The target is the anti-sigma F factor antagonist from Halobacteroidaceae.

Target sequence: MELEIERVGVNLIVRIDGSLDLHTVDTLRKRIDEKLTGEVGIQNMILNLKNVDFIDSSGLGFIIGRYKQINNHGGKLKIINVNNSIKQVFELSGILKIVDVFTDEQEALQAV

Starting binder sequence: DKEIIKKYNELMEWLRRTFTSEQYAIDVFEFFIELHVTDPKLIKELRKEFKKIYKELIAEYDAKMKKKAKAQGKKYKGMPN

Predicted complex (target, then binder):
């Protein structure tokens, strides 16, 4: 599992390469929390799931948690590059009702 | 109604296949209720059914993790909250 975090203005872009599961979500959460507490003025989060092929219940819980974290500060969670199988799980959970889904990072950044 | 119950059943089947944590499973269920269900009668029925499923999942996960930890010479501290 690899993780890249980049800030663009008020947006935090989180690029995940690997699985969202019990073995990975704690590290991801800690890395994101460190960035959010260390930087002033981050409002929105963009999760880039281009290279994520698998999600378990811990992974879905992680995404729900990130939504609540950003939403509590009046920001938005955006998700890009979700494959069809993961998108179906997002639909079932209700995530697609409260996040915007895009096909690339530039589109997600401009939709603010 | 029928569409919500179908989604619930599909989500529970997925959750059963991917169960790893008590708290994450509860979070997923509560989020489903929050986003999909407004009928208090249906909410109560689904909570009752989820409680049965959830207890089964915890018992199965704990047994599996105990077995795995012994095989690896590690300590199992129980499921994270």
């Amino acid at each position: 599992m690899e993780l890249e975090i980049e800030r663009v203005g008020v947006n935090l872009i989180v690029r995940i390469d690997g699985s969202l599961d019990l073995h990975t979500v704690d590290t991801l959460r800690k890395r994101i929390d460190e960035k959010l507490t260390g930087e002033v003025g981050i409002q929105n989060m963009i999760l880039n799931l281009k290279n994520v092929d698998f999600i378990d219940s811990s992974g879905l819980g992680f995404i729900i948690g990130r939504y609540k974290q950003i939403n509590n500060h009046g920001g938005k969670l955006k998700i890009i590059n979700v494959n069809n199988s993961i998108k179906q799980v997002f639909e079932l959970s209700g995530i697609l009702k409260i996040v915007d889904v895009f096909t690339d990072e530039q589109e997600a950044l401009q939709a603010v | 109604d029928k569409e919500i119950i179908k989604k619930y059943n599909e989500l529970m089947e997925w959750l059963r296949r991917t169960f790893t944590s008590e708290q994450y499973a509860i979070d997923v269920f509560e989020f489903f209720i929050e986003l999909h269900v407004t009928d208090p009668k249906l909410i109560k029925e689904l909570r009752k059914e989820f409680k049965k499923i959830y207890k089964e999942l915890i018992a199965e996960y704990d047994a599996k993790m105990k077995k795995k930890a012994k095989a690896q010479g590690k300590k199992y501290k129980g499921m994270p909250n």

All structures and binding effects described here were predicted by computation, and none was measured in a laboratory.

T20N ranked about the same as the start, which remained the working design. In the binder loop after helix 1, threonine had touched target L22 and hydrogen-bonded to S57 and S58. Asparagine kept those partners, adding a bond to target D56 but losing one from its own backbone to S57. Either small polar side chain apparently suited this polar patch.

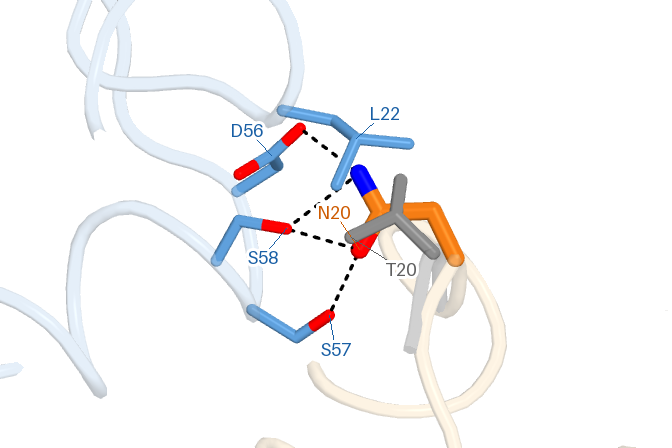
T20N is shown with the old side chain in gray, the new one in orange, and target L22, D56, S57 and S58 in blue. In every panel, a dashed line is a polar contact in that particular model; the text goes by what most predictions agree on, which may be fewer bonds.

L15F+F31L+L35Y ranked worse and was dropped. On binder helix 1, F15 made fuller contact with target S57. On helix 2, position 31 lost target S93 and position 35 lost I98. Binder F32 gained a backbone bond to target S93, but hydrogen bonds to target G94 and K97 disappeared. The helix 2 losses may explain the decline, although no substitution was isolated.

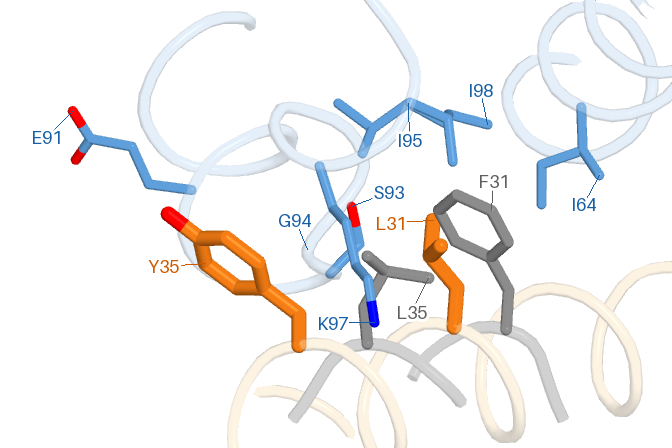
F31L and L35Y are shown among target I64, S93, G94, I95, K97 and I98.

With H36P, the modelled interface deteriorated sharply. The helix 2 histidine had hydrogen-bonded to target K97 and the backbone of L92 and G94, and the variant could not be placed reliably. Proline cannot supply those side-chain bonds and tends to disrupt helices, so both effects may have contributed.

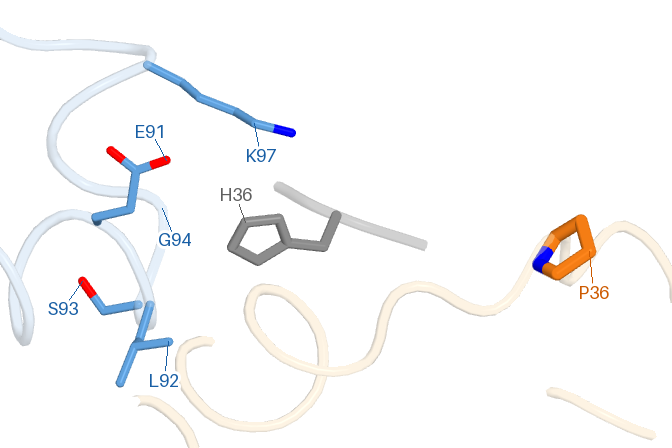
H36P is overlaid on the earlier pose beside target E91, L92, S93, G94 and K97.

F19I+L35H ranked better and became the working design. Loop position 19 only grazed target S57 before and after. H35 gave up packing against target G94 and K97 but kept its contact with I98 and its backbone bond to K97. Binder H36 gained a bond to the backbone of target E91 and contact with K97, while binder L11 reached target S93. The benefit may therefore have been indirect, and neither substitution could be credited alone.

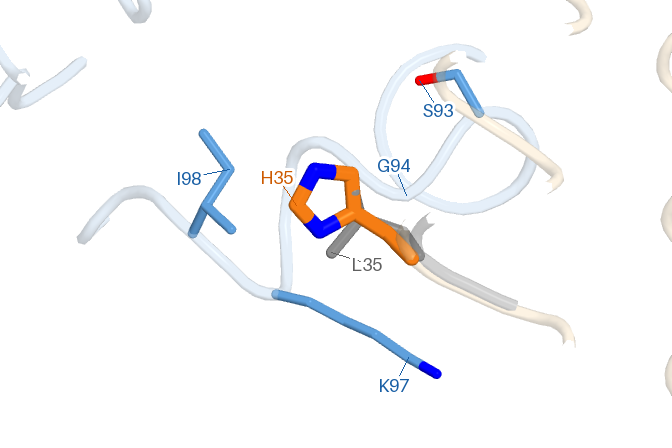
L35H is shown with target S93, G94, K97 and I98.

I19Y left the ranking essentially unchanged, so I19 stayed. Tyrosine only brushed target S57, as phenylalanine and isoleucine had, suggesting that this loop side chain contributed little directly.

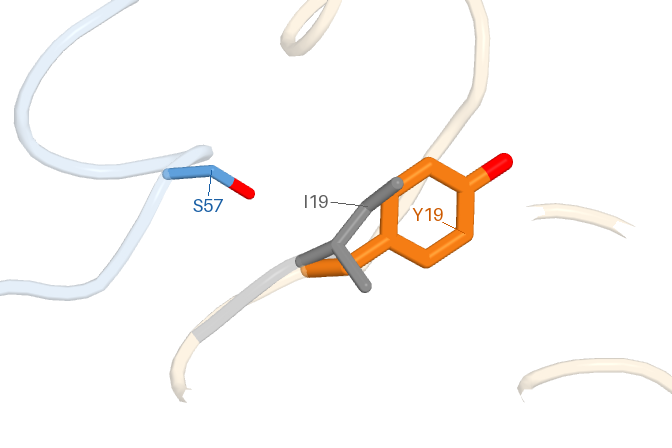
I19Y is shown next to target S57.

E22K improved the modelled interface and was carried forward. Neither residue at this helix 2 position made lasting contact with the target. Elsewhere, binder F31 gained target Y67 and binder Y24 lost target S57. The charge reversal might have acted through longer-range electrostatics or the seating of the helix, but the contacts did not establish a cause.

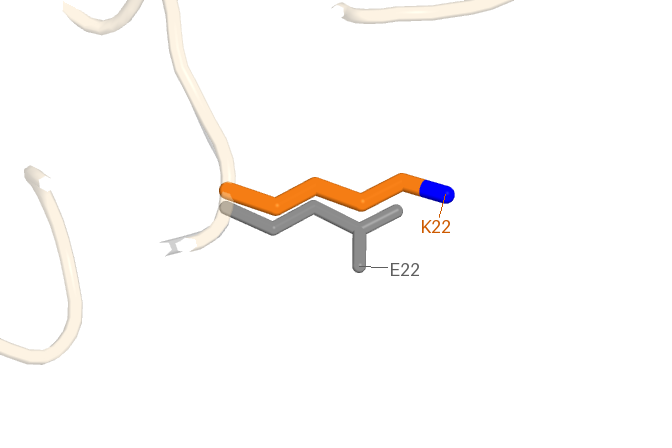
E22K is shown with no target residue near enough to draw.

F31I ranked far worse. From helix 2, the phenylalanine ring had spanned target I64, Y67, S93, G94, I95 and I98, whereas isoleucine reached only I64 and G94. Binder H36 also lost its hold on target K97, and binder K7 lost a salt bridge to target E91. New contacts from binder F32 and H35 did not compensate. This largely nonpolar patch seemed to need the reach and flat shape of the ring as well as its hydrophobicity.

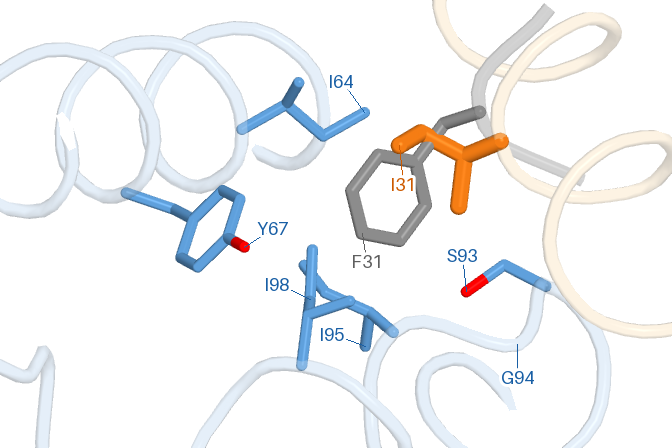
F31I is shown against target I64, Y67, S93, G94, I95 and I98.

W14F+H35M+K64R came out about level with the working design and was not adopted. On helix 1, F14 retained tryptophan's contacts with target D56, S57, L60 and V89, losing I55. M35 added packing on target G94 and K97, while binder position 64, on helix 3, stayed out of steady contact. A smaller aromatic at 14 appeared tolerable, though gains and losses could have cancelled.

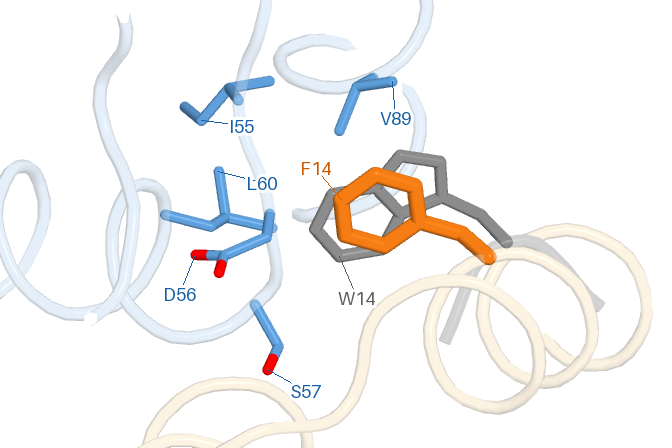
W14F is shown with target I55, D56, S57, L60 and V89.

L11K+I19R+F32V ranked far worse and yielded no dependable binding pose. Binder L11, on helix 1, had rested against target L92 and S93, while binder I19 and F32 had made only marginal contact. Putting a charge against the target leucine was a plausible cause, but the loop arginine or the loss of an aromatic from helix 2 could also have mattered.

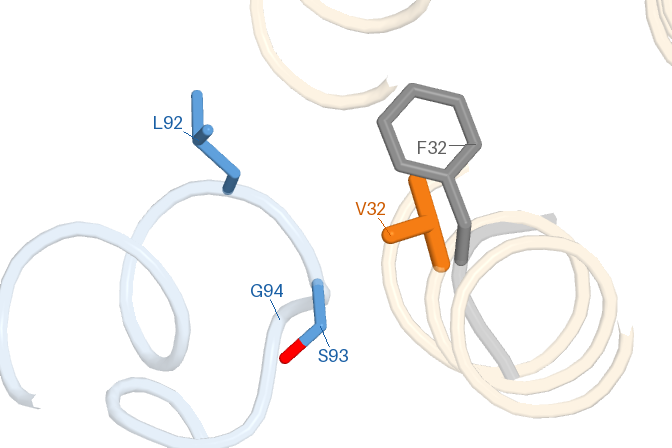
F32V is overlaid on the earlier pose near target L92, S93 and G94.

With K7Y+T18K+H35L, the modelled interface improved, and this became the working design. On helix 1, Y7 replaced a salt bridge to target E91 with a hydrogen bond and lay against both E91 and L92. K18 preserved the backbone-mediated bonds to target S57 and reached F54, probably using its long aliphatic stem. The restored L35 again covered target G94 and K97, while binder L11 lost target S93. Broader packing was a reasonable explanation, with each substitution's share unresolved.

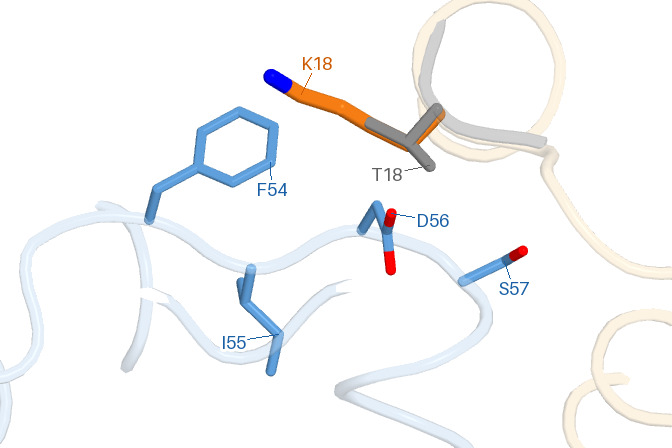
T18K is shown beside target F54, I55, D56 and S57.

Y7A+F31I caused a large deterioration in the modelled interface. A7 lost target E91 and scarcely reached L92, and I31 held only target I64. Binder L35 and H36 also stopped packing against target K97. F31I had already been very damaging alone, so the cost of removing the tyrosine remained uncertain.

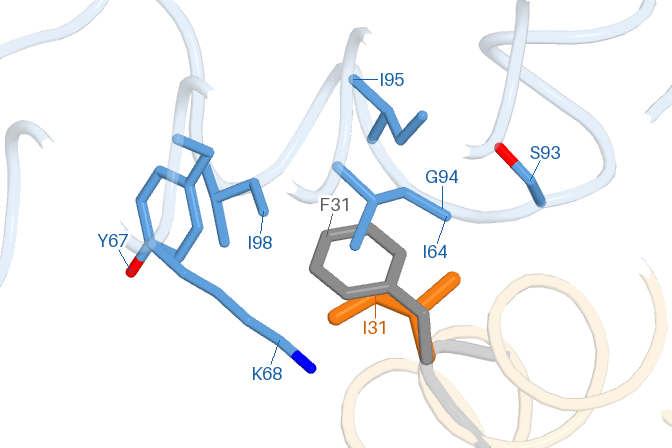
F31I is shown amid target I64, Y67, K68, S93, G94, I95 and I98.

W14V+T20Y ranked far worse, with no trustworthy placement on the target. Valine removed the broad ring that had extended from target I55 to L60 and V89. Tyrosine put a bulky ring where threonine had bonded to target D56, S57 and S58. Given the earlier tolerance of F14 and N20, too little bulk at 14 or too much at 20 could have been responsible.

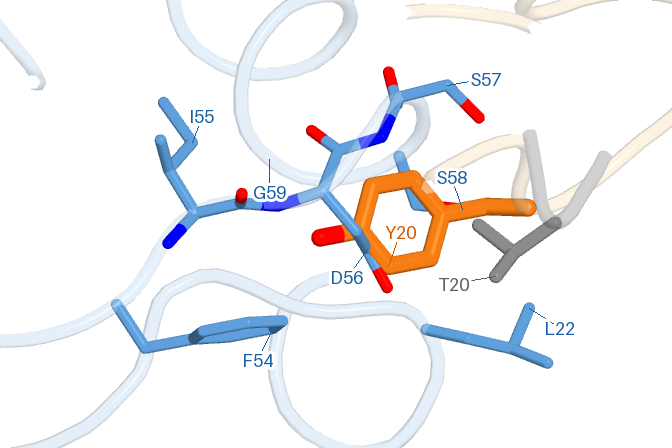
T20Y is overlaid on the earlier pose with target L22 and the stretch from F54 to G59.

K18S+I19H+F31W ranked worse and was set aside. S18 kept the backbone bonds to target S57 but lost F54, and H19 remained peripheral. W31 kept target I64 but traded the rest of phenylalanine's contacts for L60 and G61. Binder T20 lost bonds to target D56 and S58, although binder Y24 and V28 gained contact with target S57. The larger ring may have fitted differently and shifted the binder, but it was not tested alone.

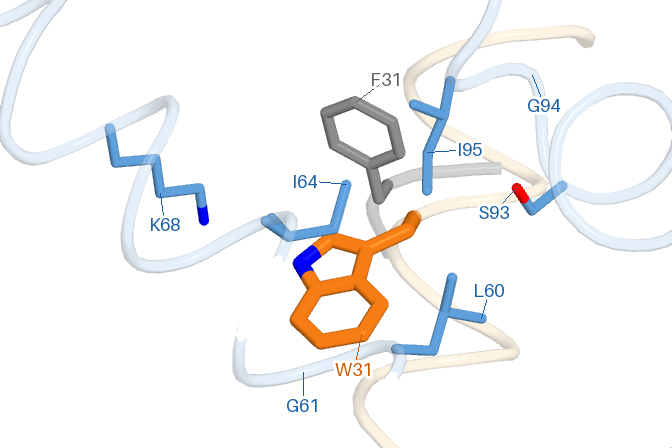
F31W is shown with target L60, G61, I64, K68, S93, G94 and I95.

S21H+L35M made no appreciable difference to the ranking and was not kept. In the loop, H21 picked up target L22, while M35 reproduced leucine's contacts, as a similarly sized nonpolar side chain might. The added contact brought no evident predicted benefit.

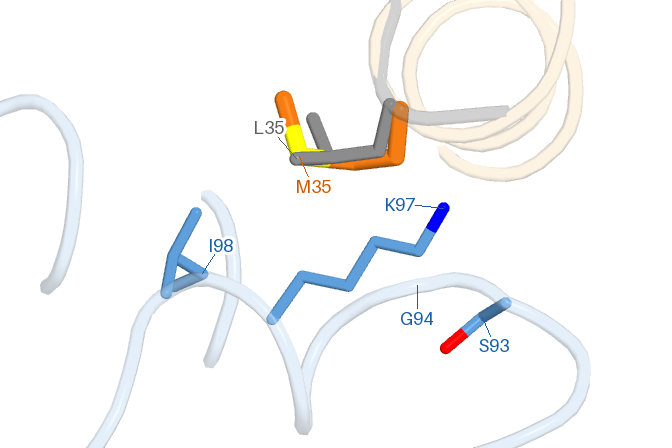
L35M is shown near target S93, G94, K97 and I98.

L35N ranked on a par with the working design, which retained leucine. Asparagine lost the packing on target G94, K97 and I98, yet its backbone still bonded to K97. Binder E34 gained a salt bridge to target K68, and binder L11 touched target S93. Either nonpolar packing at 35 mattered little or these gains offset its loss.

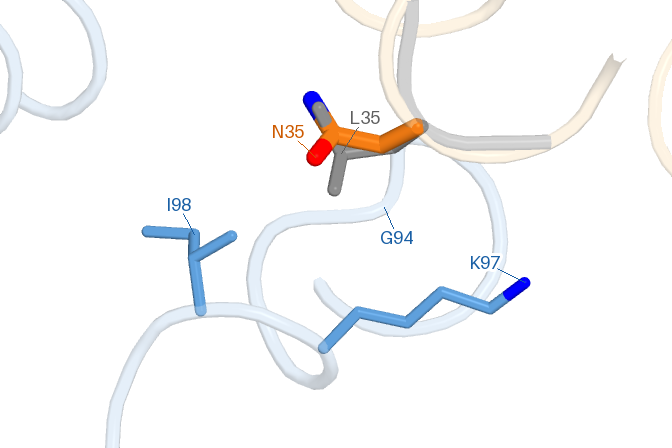
L35N is shown beside target G94, K97 and I98.

Under W14I+Y24Q+H36Y, the modelled interface deteriorated severely, and no reliable pose emerged. The variant removed the ring at 14, the helix 2 tyrosine that had lain over target S58 and G61, and the histidine that had bonded to target E91, L92, G94 and K97. The result agreed with earlier setbacks involving binder positions 14 and 36 but did not separate the causes.

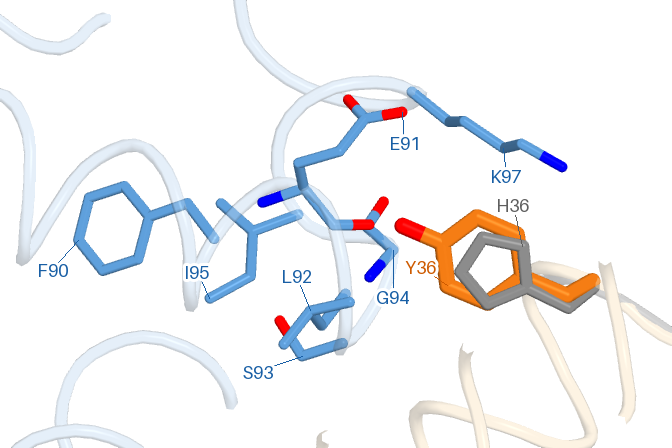
H36Y is overlaid on the earlier pose alongside target F90 through I95 and K97.

L11V+K18S ranked far worse and could not be positioned with confidence. Binder L11 had contacted target L92, and binder K18 had contacted target F54 and D56. Because S18 had allowed a pose in an earlier combination, suspicion fell on valine, which is shorter than leucine and less favorable in helices. L11V was never tested alone, however.

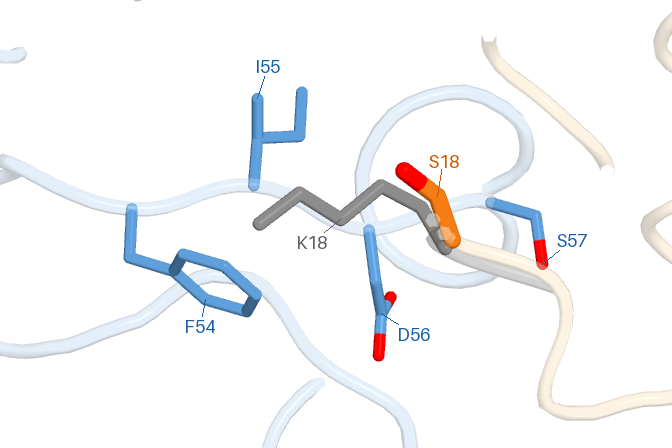
K18S is shown with target F54, I55, D56 and S57.

The best design overall was the start plus K7Y+T18K+F19I+E22K, with position 35 back at leucine. It ranked far better than the start, and its interface was predicted with confidence.

Final binder sequence: DKEIIKYYNELMEWLRRKITSKQYAIDVFEFFIELHVTDPKLIKELRKEFKKIYKELIAEYDAKMKKKAKAQGKKYKGMPN

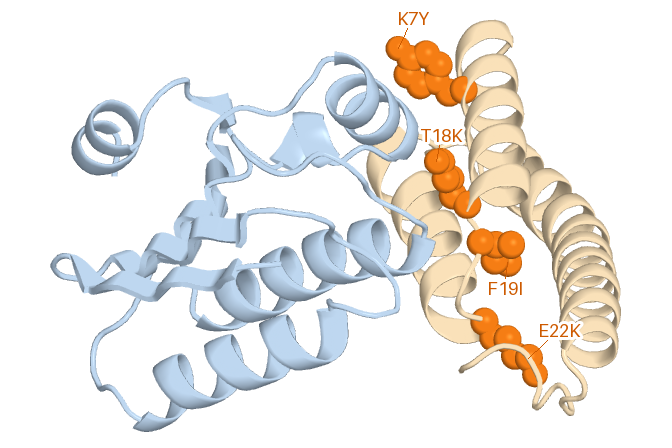
The whole final complex is shown with the target in pale blue, the binder in pale orange and the side chains that differ from the start as orange spheres.

The predictions favored a binder that covered the target's nonpolar helical surface with aromatic rings and made hydrogen bonds on either side. The clearest preference was phenylalanine at binder position 31, against target I64, Y67, I95 and I98. They also favored histidine at 36 for the target backbone around E91 to G94, and a small polar residue at 20 for target D56 to S58. Combined substitutions supported, less directly, an aromatic at 14 against target L60 and V89 and leucine at 11 against target L92. Binder K22 helped without steady contact, whereas Y7, K18 and I19 were favored only in combination.

Binder position 35 accepted varied side chains while keeping its backbone bond to target K97, and position 19 accepted isoleucine or tyrosine alike. The predictions argued most directly against isoleucine at 31 and proline at 36. From combinations alone, they also cautioned against leucine or tryptophan at 31, valine or isoleucine at 14, lysine or valine at 11, and tyrosine at 20 or 36.